Interviewer: Which surface of the target does the binder cover?

Designer: The target is dihydrofolate reductase from Gammaproteobacteria. The binder, a helical minibinder of 74 residues, lies across a hydrophobic cleft rimmed by loops and charged side chains. All structures here are computed, and every effect described rests on a model's rating of the interface, not on measurement.

Interviewer: The target sequence is: MRYVSIIVAKSENNVIGSNGQLPWHLSEDLKKFKSITMGKPMIMGRNTFESIGKALPGRKNIILTRNLNYSAENVCIVNTIEKAIEACGEHKEIMIIGGGEIYKAFLGITNRLYLTNVDIEIEGDVFFPEINLSHWNLISREDYPRTTQRNIGFNMEILERC

The starting binder is: DKYSEAYELIQPIGDKFRKLRDEGKLTKEKLKELRQEFIDVMADLMGIEDEDDARILFFLFVMYYFGDYDSFFQ

The two are predicted to dock like this:
Amino acid sequence: MRYVSIIVAKSENNVIGSNGQLPWHLSEDLKKFKSITMGKPMIMGRNTFESIGKALPGRKNIILTRNLNYSAENVCIVNTIEKAIEACGEHKEIMIIGGGEIYKAFLGITNRLYLTNVDIEIEGDVFFPEINLSHWNLISREDYPRTTQRNIGFNMEILERC
Amino acid sequence: DKYSEAYELIQPIGDKFRKLRDEGKLTKEKLKELRQEFIDVMADLMGIEDEDDARILFFLFVMYYFGDYDSFFQ
């Protein structure tokens, strides 16, 4: 069985673009991002790729964009979801890394979620799509509560579609 | 803590990013400059010297906390 997986961090009120709130969990997100994505194909939008600025090693980098004139070293450029999936070959897990429009486009075929849920409500203008939790099983949860070294708590969950 | 100090140094980078984006002036060259400023802060203050790690951090910083995830299908 193949997994189409989204990895995302969001606030209690589902914000994934917080308009300037400080990223208090960034170190743990880096560790989890590397651990989860290494060795797996990654599908991303053009703006997400431009933020990284190069293909990340050890992972196939696939950019989904309608602009087929876009090019970059060591990436695969595709213009449809179907072609993005085809570019992943026979890998057992495909990673959807964002941004918001890419999450929206893939959620319907996504069967695994790697969520960082940050214990804060914030104002923002980009939201992760609402999910119906009755269609998802909690596989694991790790809690990172507030401490003297961590001003805001968060948890990391893995969900799989029923 | 050191994340609080780092945030004081990366906040202006985020502010520049937002301003350039809102004005329609966020070019590839300007983005590269902002990313390099961020990478330098991560190396100097946080000891993150692996460039790929710092690029992932910049992506996470931009994606999760500054609202720059409009359509990528252009």

The first step changes the binder's Phe38→Met. What happens?

Designer: It is predicted to impair binding severely. Phe38, in helix 2, only grazes the target's Leu26, and methionine makes no steady contact. The pose shifts, so perhaps the ring supports the binder's own fold.

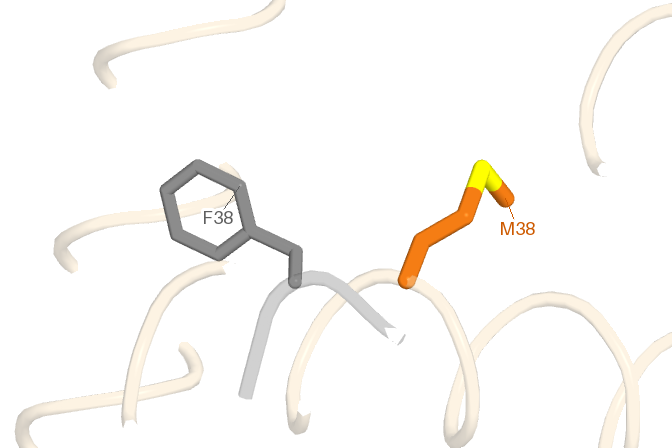
Phe38→Met has no target residue near enough to draw; close-ups show old side chains in gray, new ones in orange and the target in blue. Dashes in these pictures mark polar contacts in a single prediction; the text goes by what most predictions agree on, which may be fewer bonds.

Interviewer: What about Leu31→Glu with Tyr64→Lys?

Designer: The pair comes out far behind in the prediction. Leu31 in helix 2 rests against the target's Glu50, where glutamate brings like charges together. In helix 3, Lys64 forms a salt bridge to the target's Asp29 but loses Tyr64's backbone hydrogen bond with Ser18. The pose moves, and either mutation could be responsible.

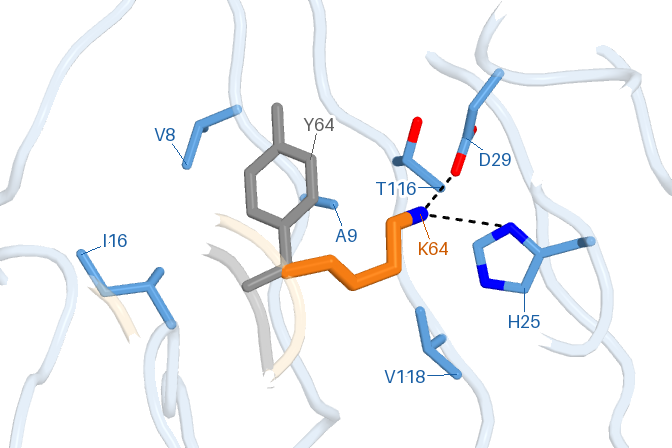
Tyr64→Lys is shown with the target's Ala9, His25 and Asp29.

Interviewer: And Phe61→Tyr with Tyr69→Arg?

Designer: The score is about level. Tyr61 in helix 3 loosens the packing on the target's Pro23. Position 69 in helix 4 goes from brushing the target's Thr48 to a salt bridge with Asp125. The effects may cancel, or both may be small.

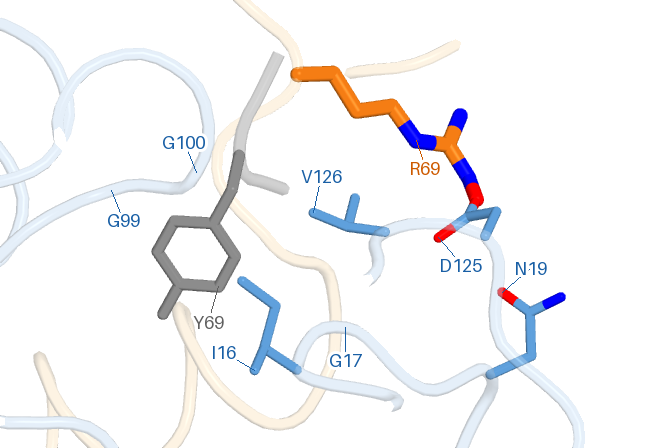
Tyr69→Arg is shown with the target's Asp125 and Val126.

Interviewer: How do Leu57→Lys and Leu60→Met fare in helix 3?

Designer: Predicted binding hardly changes. Lys57 gives up the target's Leu26, keeps Leu30 and pairs with Asp29. Met60 still touches Asp29 and also reaches Phe33. The new contacts may simply replace what is lost.

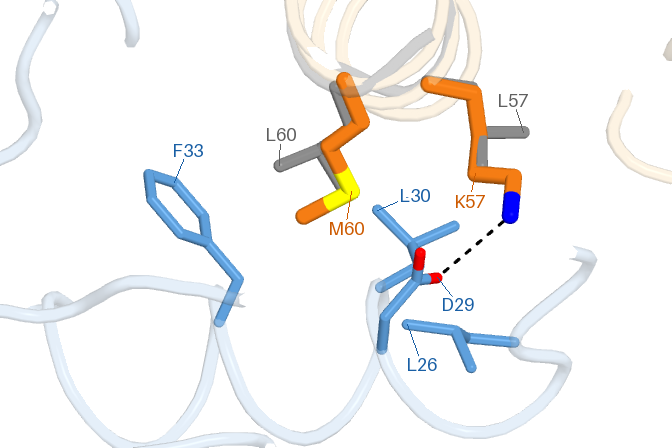
Leu57→Lys and Leu60→Met are shown with the target's Leu26, Asp29, Leu30 and Phe33.

Interviewer: What do Arg55→Ala and Tyr65→Leu do?

Designer: This design is predicted to bind more weakly. Arg55 in helix 3 donates a hydrogen bond to the backbone of the target's Ile52 and lies along Lys54; alanine only packs on Ile52. Leu65 stays against the target's Gln21 but loses the backbone bond to Asn19. The two losses cannot be separated here.

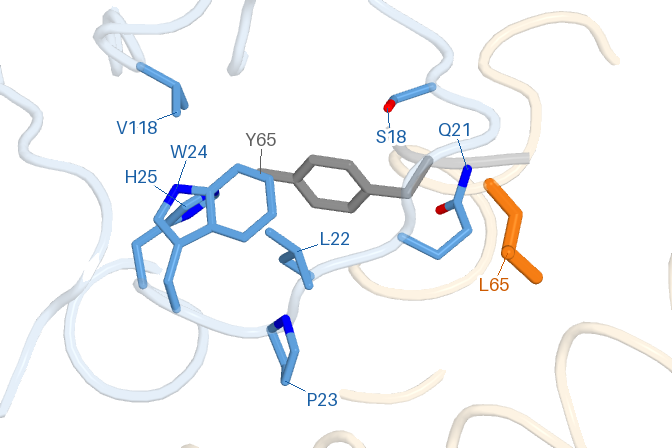
Tyr65→Leu is shown with the target's Ser18, Gln21 and Leu22.

Interviewer: And Met63→Arg alone?

Designer: It performs about equally in silico. Met63 in helix 3 nestles against the target's Gly99 and Tyr103, whereas arginine hydrogen-bonds to Tyr103 and the Ile97 backbone. Those bonds may just repay the cost of putting a charge in the cleft.

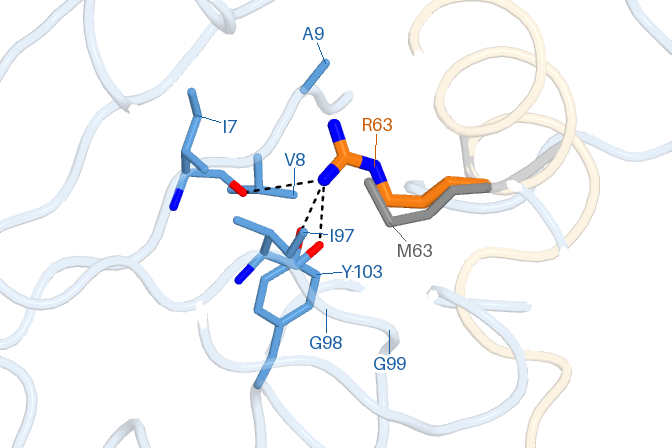
Met63→Arg is shown with the target's Ile97, Gly99 and Tyr103.

Interviewer: What follows from Phe66→Arg?

Designer: The prediction barely moves. This loop residue skims the target's Ser18, and arginine likewise only skims Gly17 and Ser18. Neither side chain seems to contribute much.

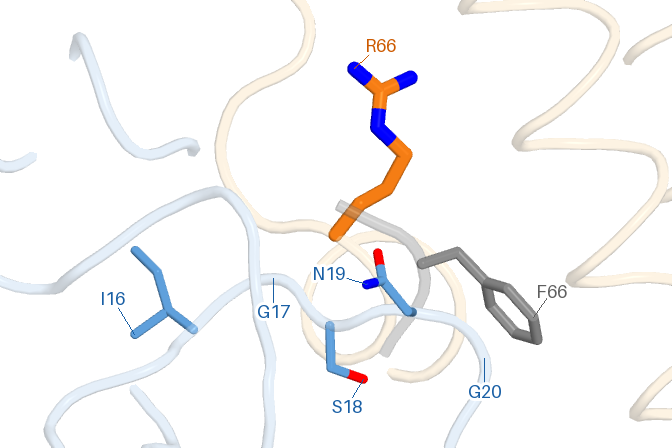
Phe66→Arg is shown with the target's Gly17 and Ser18.

Interviewer: How about Tyr69→Gln?

Designer: It is roughly equal by the score. Glutamine settles against the target's Val126 instead of brushing Thr48. Together with the arginine result, that suggests a permissive position.

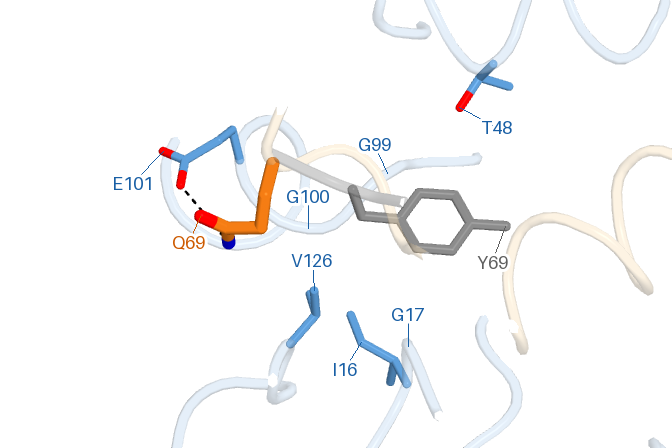
Tyr69→Gln is shown with the target's Thr48 and Val126.

Interviewer: What is the effect of Arg21→Leu with Arg55→Glu?

Designer: They underperform badly in silico. Position 21 in helix 1 has no steady target contact either way. Glu55 gains a salt bridge to the target's Lys54, but cannot donate the hydrogen bond to the Ile52 backbone. Both replacements of Arg55 lose that bond and fall behind, which suggests it matters, though each comes with another mutation.

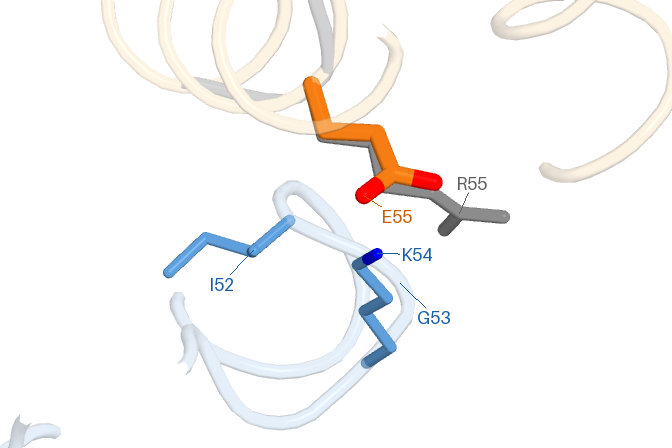
Arg55→Glu is shown with the target's Ile52, Gly53 and Lys54.

Interviewer: And Tyr65→Met with Phe73→Ile?

Designer: Little change in binding is predicted. Met65 moves its backbone bond from the target's Asn19 to Ser18 and lies against Gly20. In the binder's tail, Phe73 packs on the target's Arg66 and Glu101, while isoleucine scarcely reaches Arg66. Neither ring appears essential.

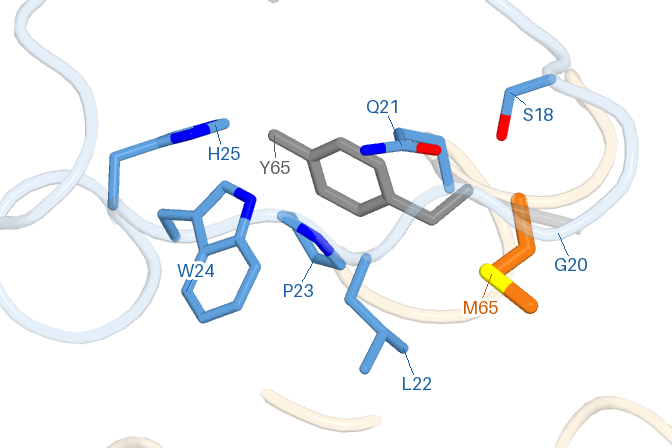
Tyr65→Met is shown with the target's Ser18, Gly20 and Gln21.

Interviewer: What does Phe73→Leu do by itself?

Designer: It ties with the current lead in the prediction. Leucine leaves the target's Arg66 and Glu101 for Asn47 and Glu50, so the tail seems to have alternative resting places.

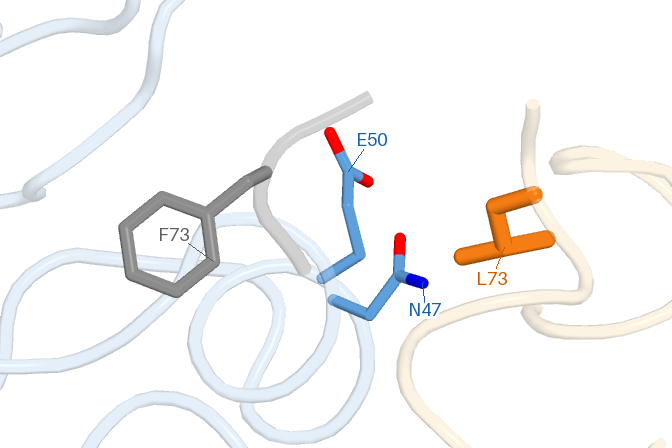
Phe73→Leu is shown with the target's Asn47 and Glu50, with the old binder laid onto the new pose.

Interviewer: And Ile56→Leu in helix 3?

Designer: That is inferior by the score. The binder's Ile56 fits among the target's Leu30, Phe33 and Leu56. Leucine keeps the first two but trades the target's Leu56 for Lys34. The two side chains are isomers, so this hydrophobic patch probably discriminates by shape.

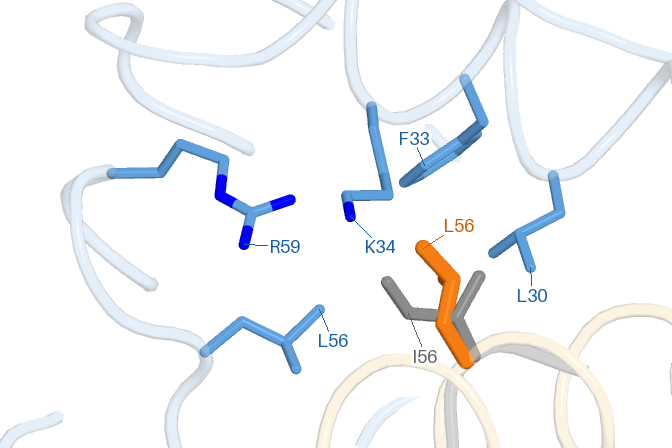
The binder's Ile56→Leu is shown with the target's Leu30, Phe33, Lys34 and Leu56.

Interviewer: What about Lys28→Gln in helix 2?

Designer: Predicted binding stays much the same. A salt bridge to the target's Glu50 becomes a hydrogen bond, and the packing remains, so a neutral polar partner seems sufficient.

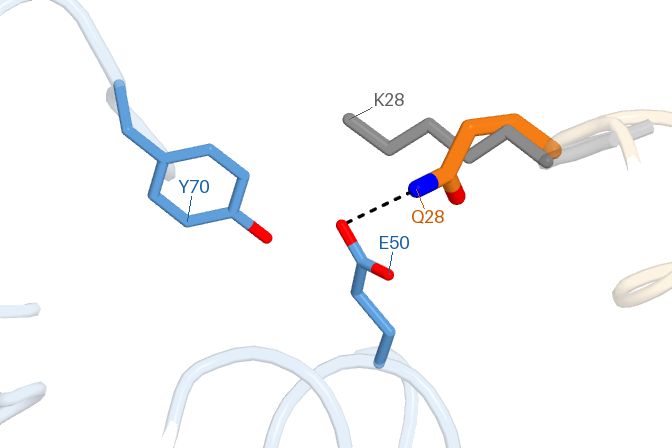
Lys28→Gln is shown with the target's Glu50 and Tyr70.

Interviewer: How does Phe59→Met fare?

Designer: It is predicted to improve binding, and it becomes the current lead, the first change carried forward. This helix 3 position keeps its contacts with the target's Phe33, Thr48 and Ile52 and loses Ile97. That does not explain the gain, though flexible methionine may fit the cleft more easily than a rigid ring.

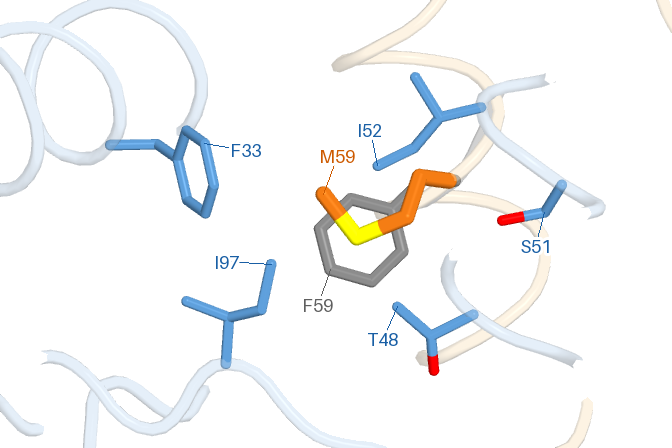
Phe59→Met is shown with the target's Phe33, Thr48, Ile52 and Ile97.

Interviewer: On that background, what of Leu57→Ala with Phe73→Met?

Designer: They come out about even in the prediction. Ala57 keeps the target's Leu26 but lets go of Leu30, which the binder's Ile48 now touches, perhaps compensating. Phe73, which in the current lead packs on the target's Asn47 and Glu50 and bonds through its backbone to Arg46, gives way to a methionine lying on Arg66.

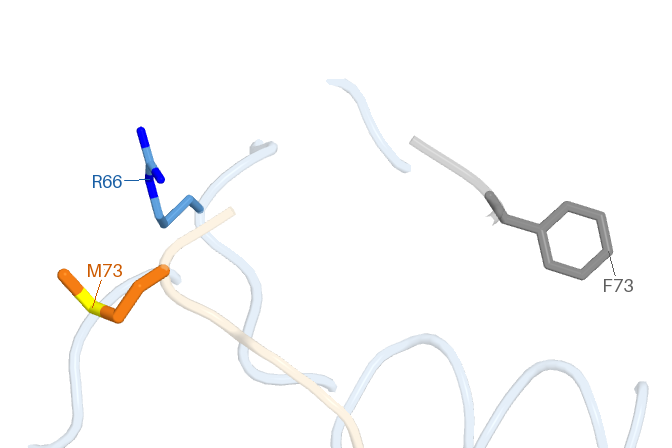
Phe73→Met is shown with the target's Arg66, with the old binder laid onto the new pose.

Interviewer: And Phe66→Leu with Gly67→Pro?

Designer: The pair outperforms the current lead in silico, and both are kept. Leu66 has no steady target contact. Pro67, at the start of helix 4, loses glycine's backbone bond with the target's Gly100 but packs on Gly17, Ser18 and Val126, which Phe66 only grazes. Proline may also stiffen the turn, although neither mutation is tested alone.

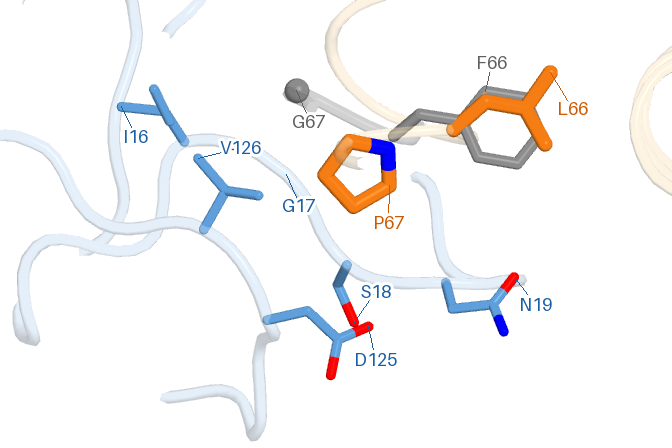
Gly67→Pro and Phe66→Leu are shown with the target's Gly17, Ser18 and Val126.

Interviewer: What does Gln74→Asp do?

Designer: It is predicted to bind more tightly and is carried forward. At the binder's C-terminus, Gln74 bonds through its backbone to the target's Arg46 and Thr65. Aspartate forms a salt bridge with Arg46, a hydrogen bond to Thr65 and a backbone bond with Arg66, while the binder's Phe73 settles on Leu64 and Arg66. A negative charge probably suits this basic patch and anchors the tail.

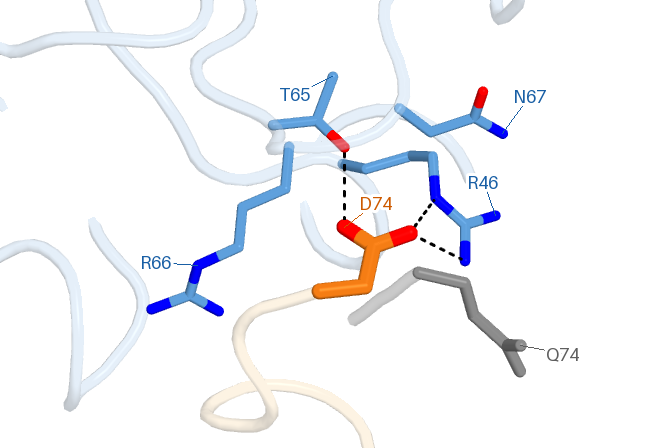
Gln74→Asp is shown with the target's Arg46, Thr65 and Arg66.

Interviewer: Which design is best overall?

Designer: The one combining Phe59→Met, Phe66→Leu, Gly67→Pro and Gln74→Asp. It is far superior to the start by the score, with a confidently predicted interface.

Its sequence is: DKYSEAYELIQPIGDKFRKLRDEGKLTKEKLKELRQEFIDVMADLMGIEDEDDARILFMLFVMYYLPDYDSFFD

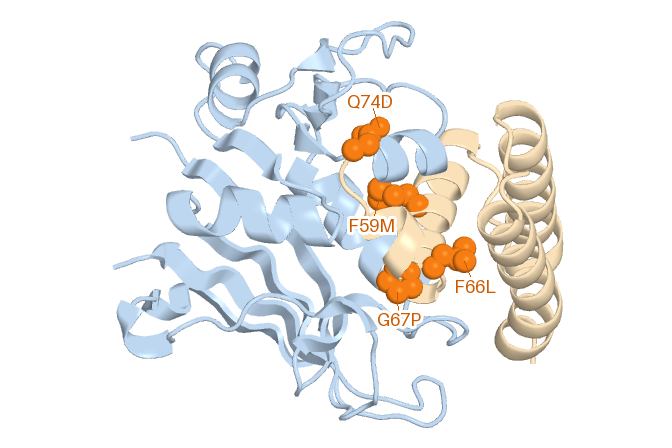
The final complex has the target in pale blue, the binder in pale orange and the changed side chains as orange spheres.

Interviewer: So what does this target want from a binder?

Designer: The predictions favor well-fitted hydrophobic side chains on helix 3: isoleucine at 56 against the target's Leu30, Phe33 and Leu56, and methionine at 59 against Phe33 and Ile52. They favor aspartate at 74 beside the target's Arg46, and proline at 67, paired with leucine at 66, against Gly17, Ser18 and Val126. Arg55 looks worth keeping for its bond to the target's Ile52 backbone, as does Phe38 despite its slight contact. Binder positions 28, 57, 63, 69 and 73 appear tolerant.

Avoid leucine at 56, methionine at 38, and the combination of an acid at 31, facing the target's Glu50, with lysine in place of Tyr64. A new salt bridge is no guarantee of better predicted binding, particularly where it costs a hydrogen bond to the target's backbone.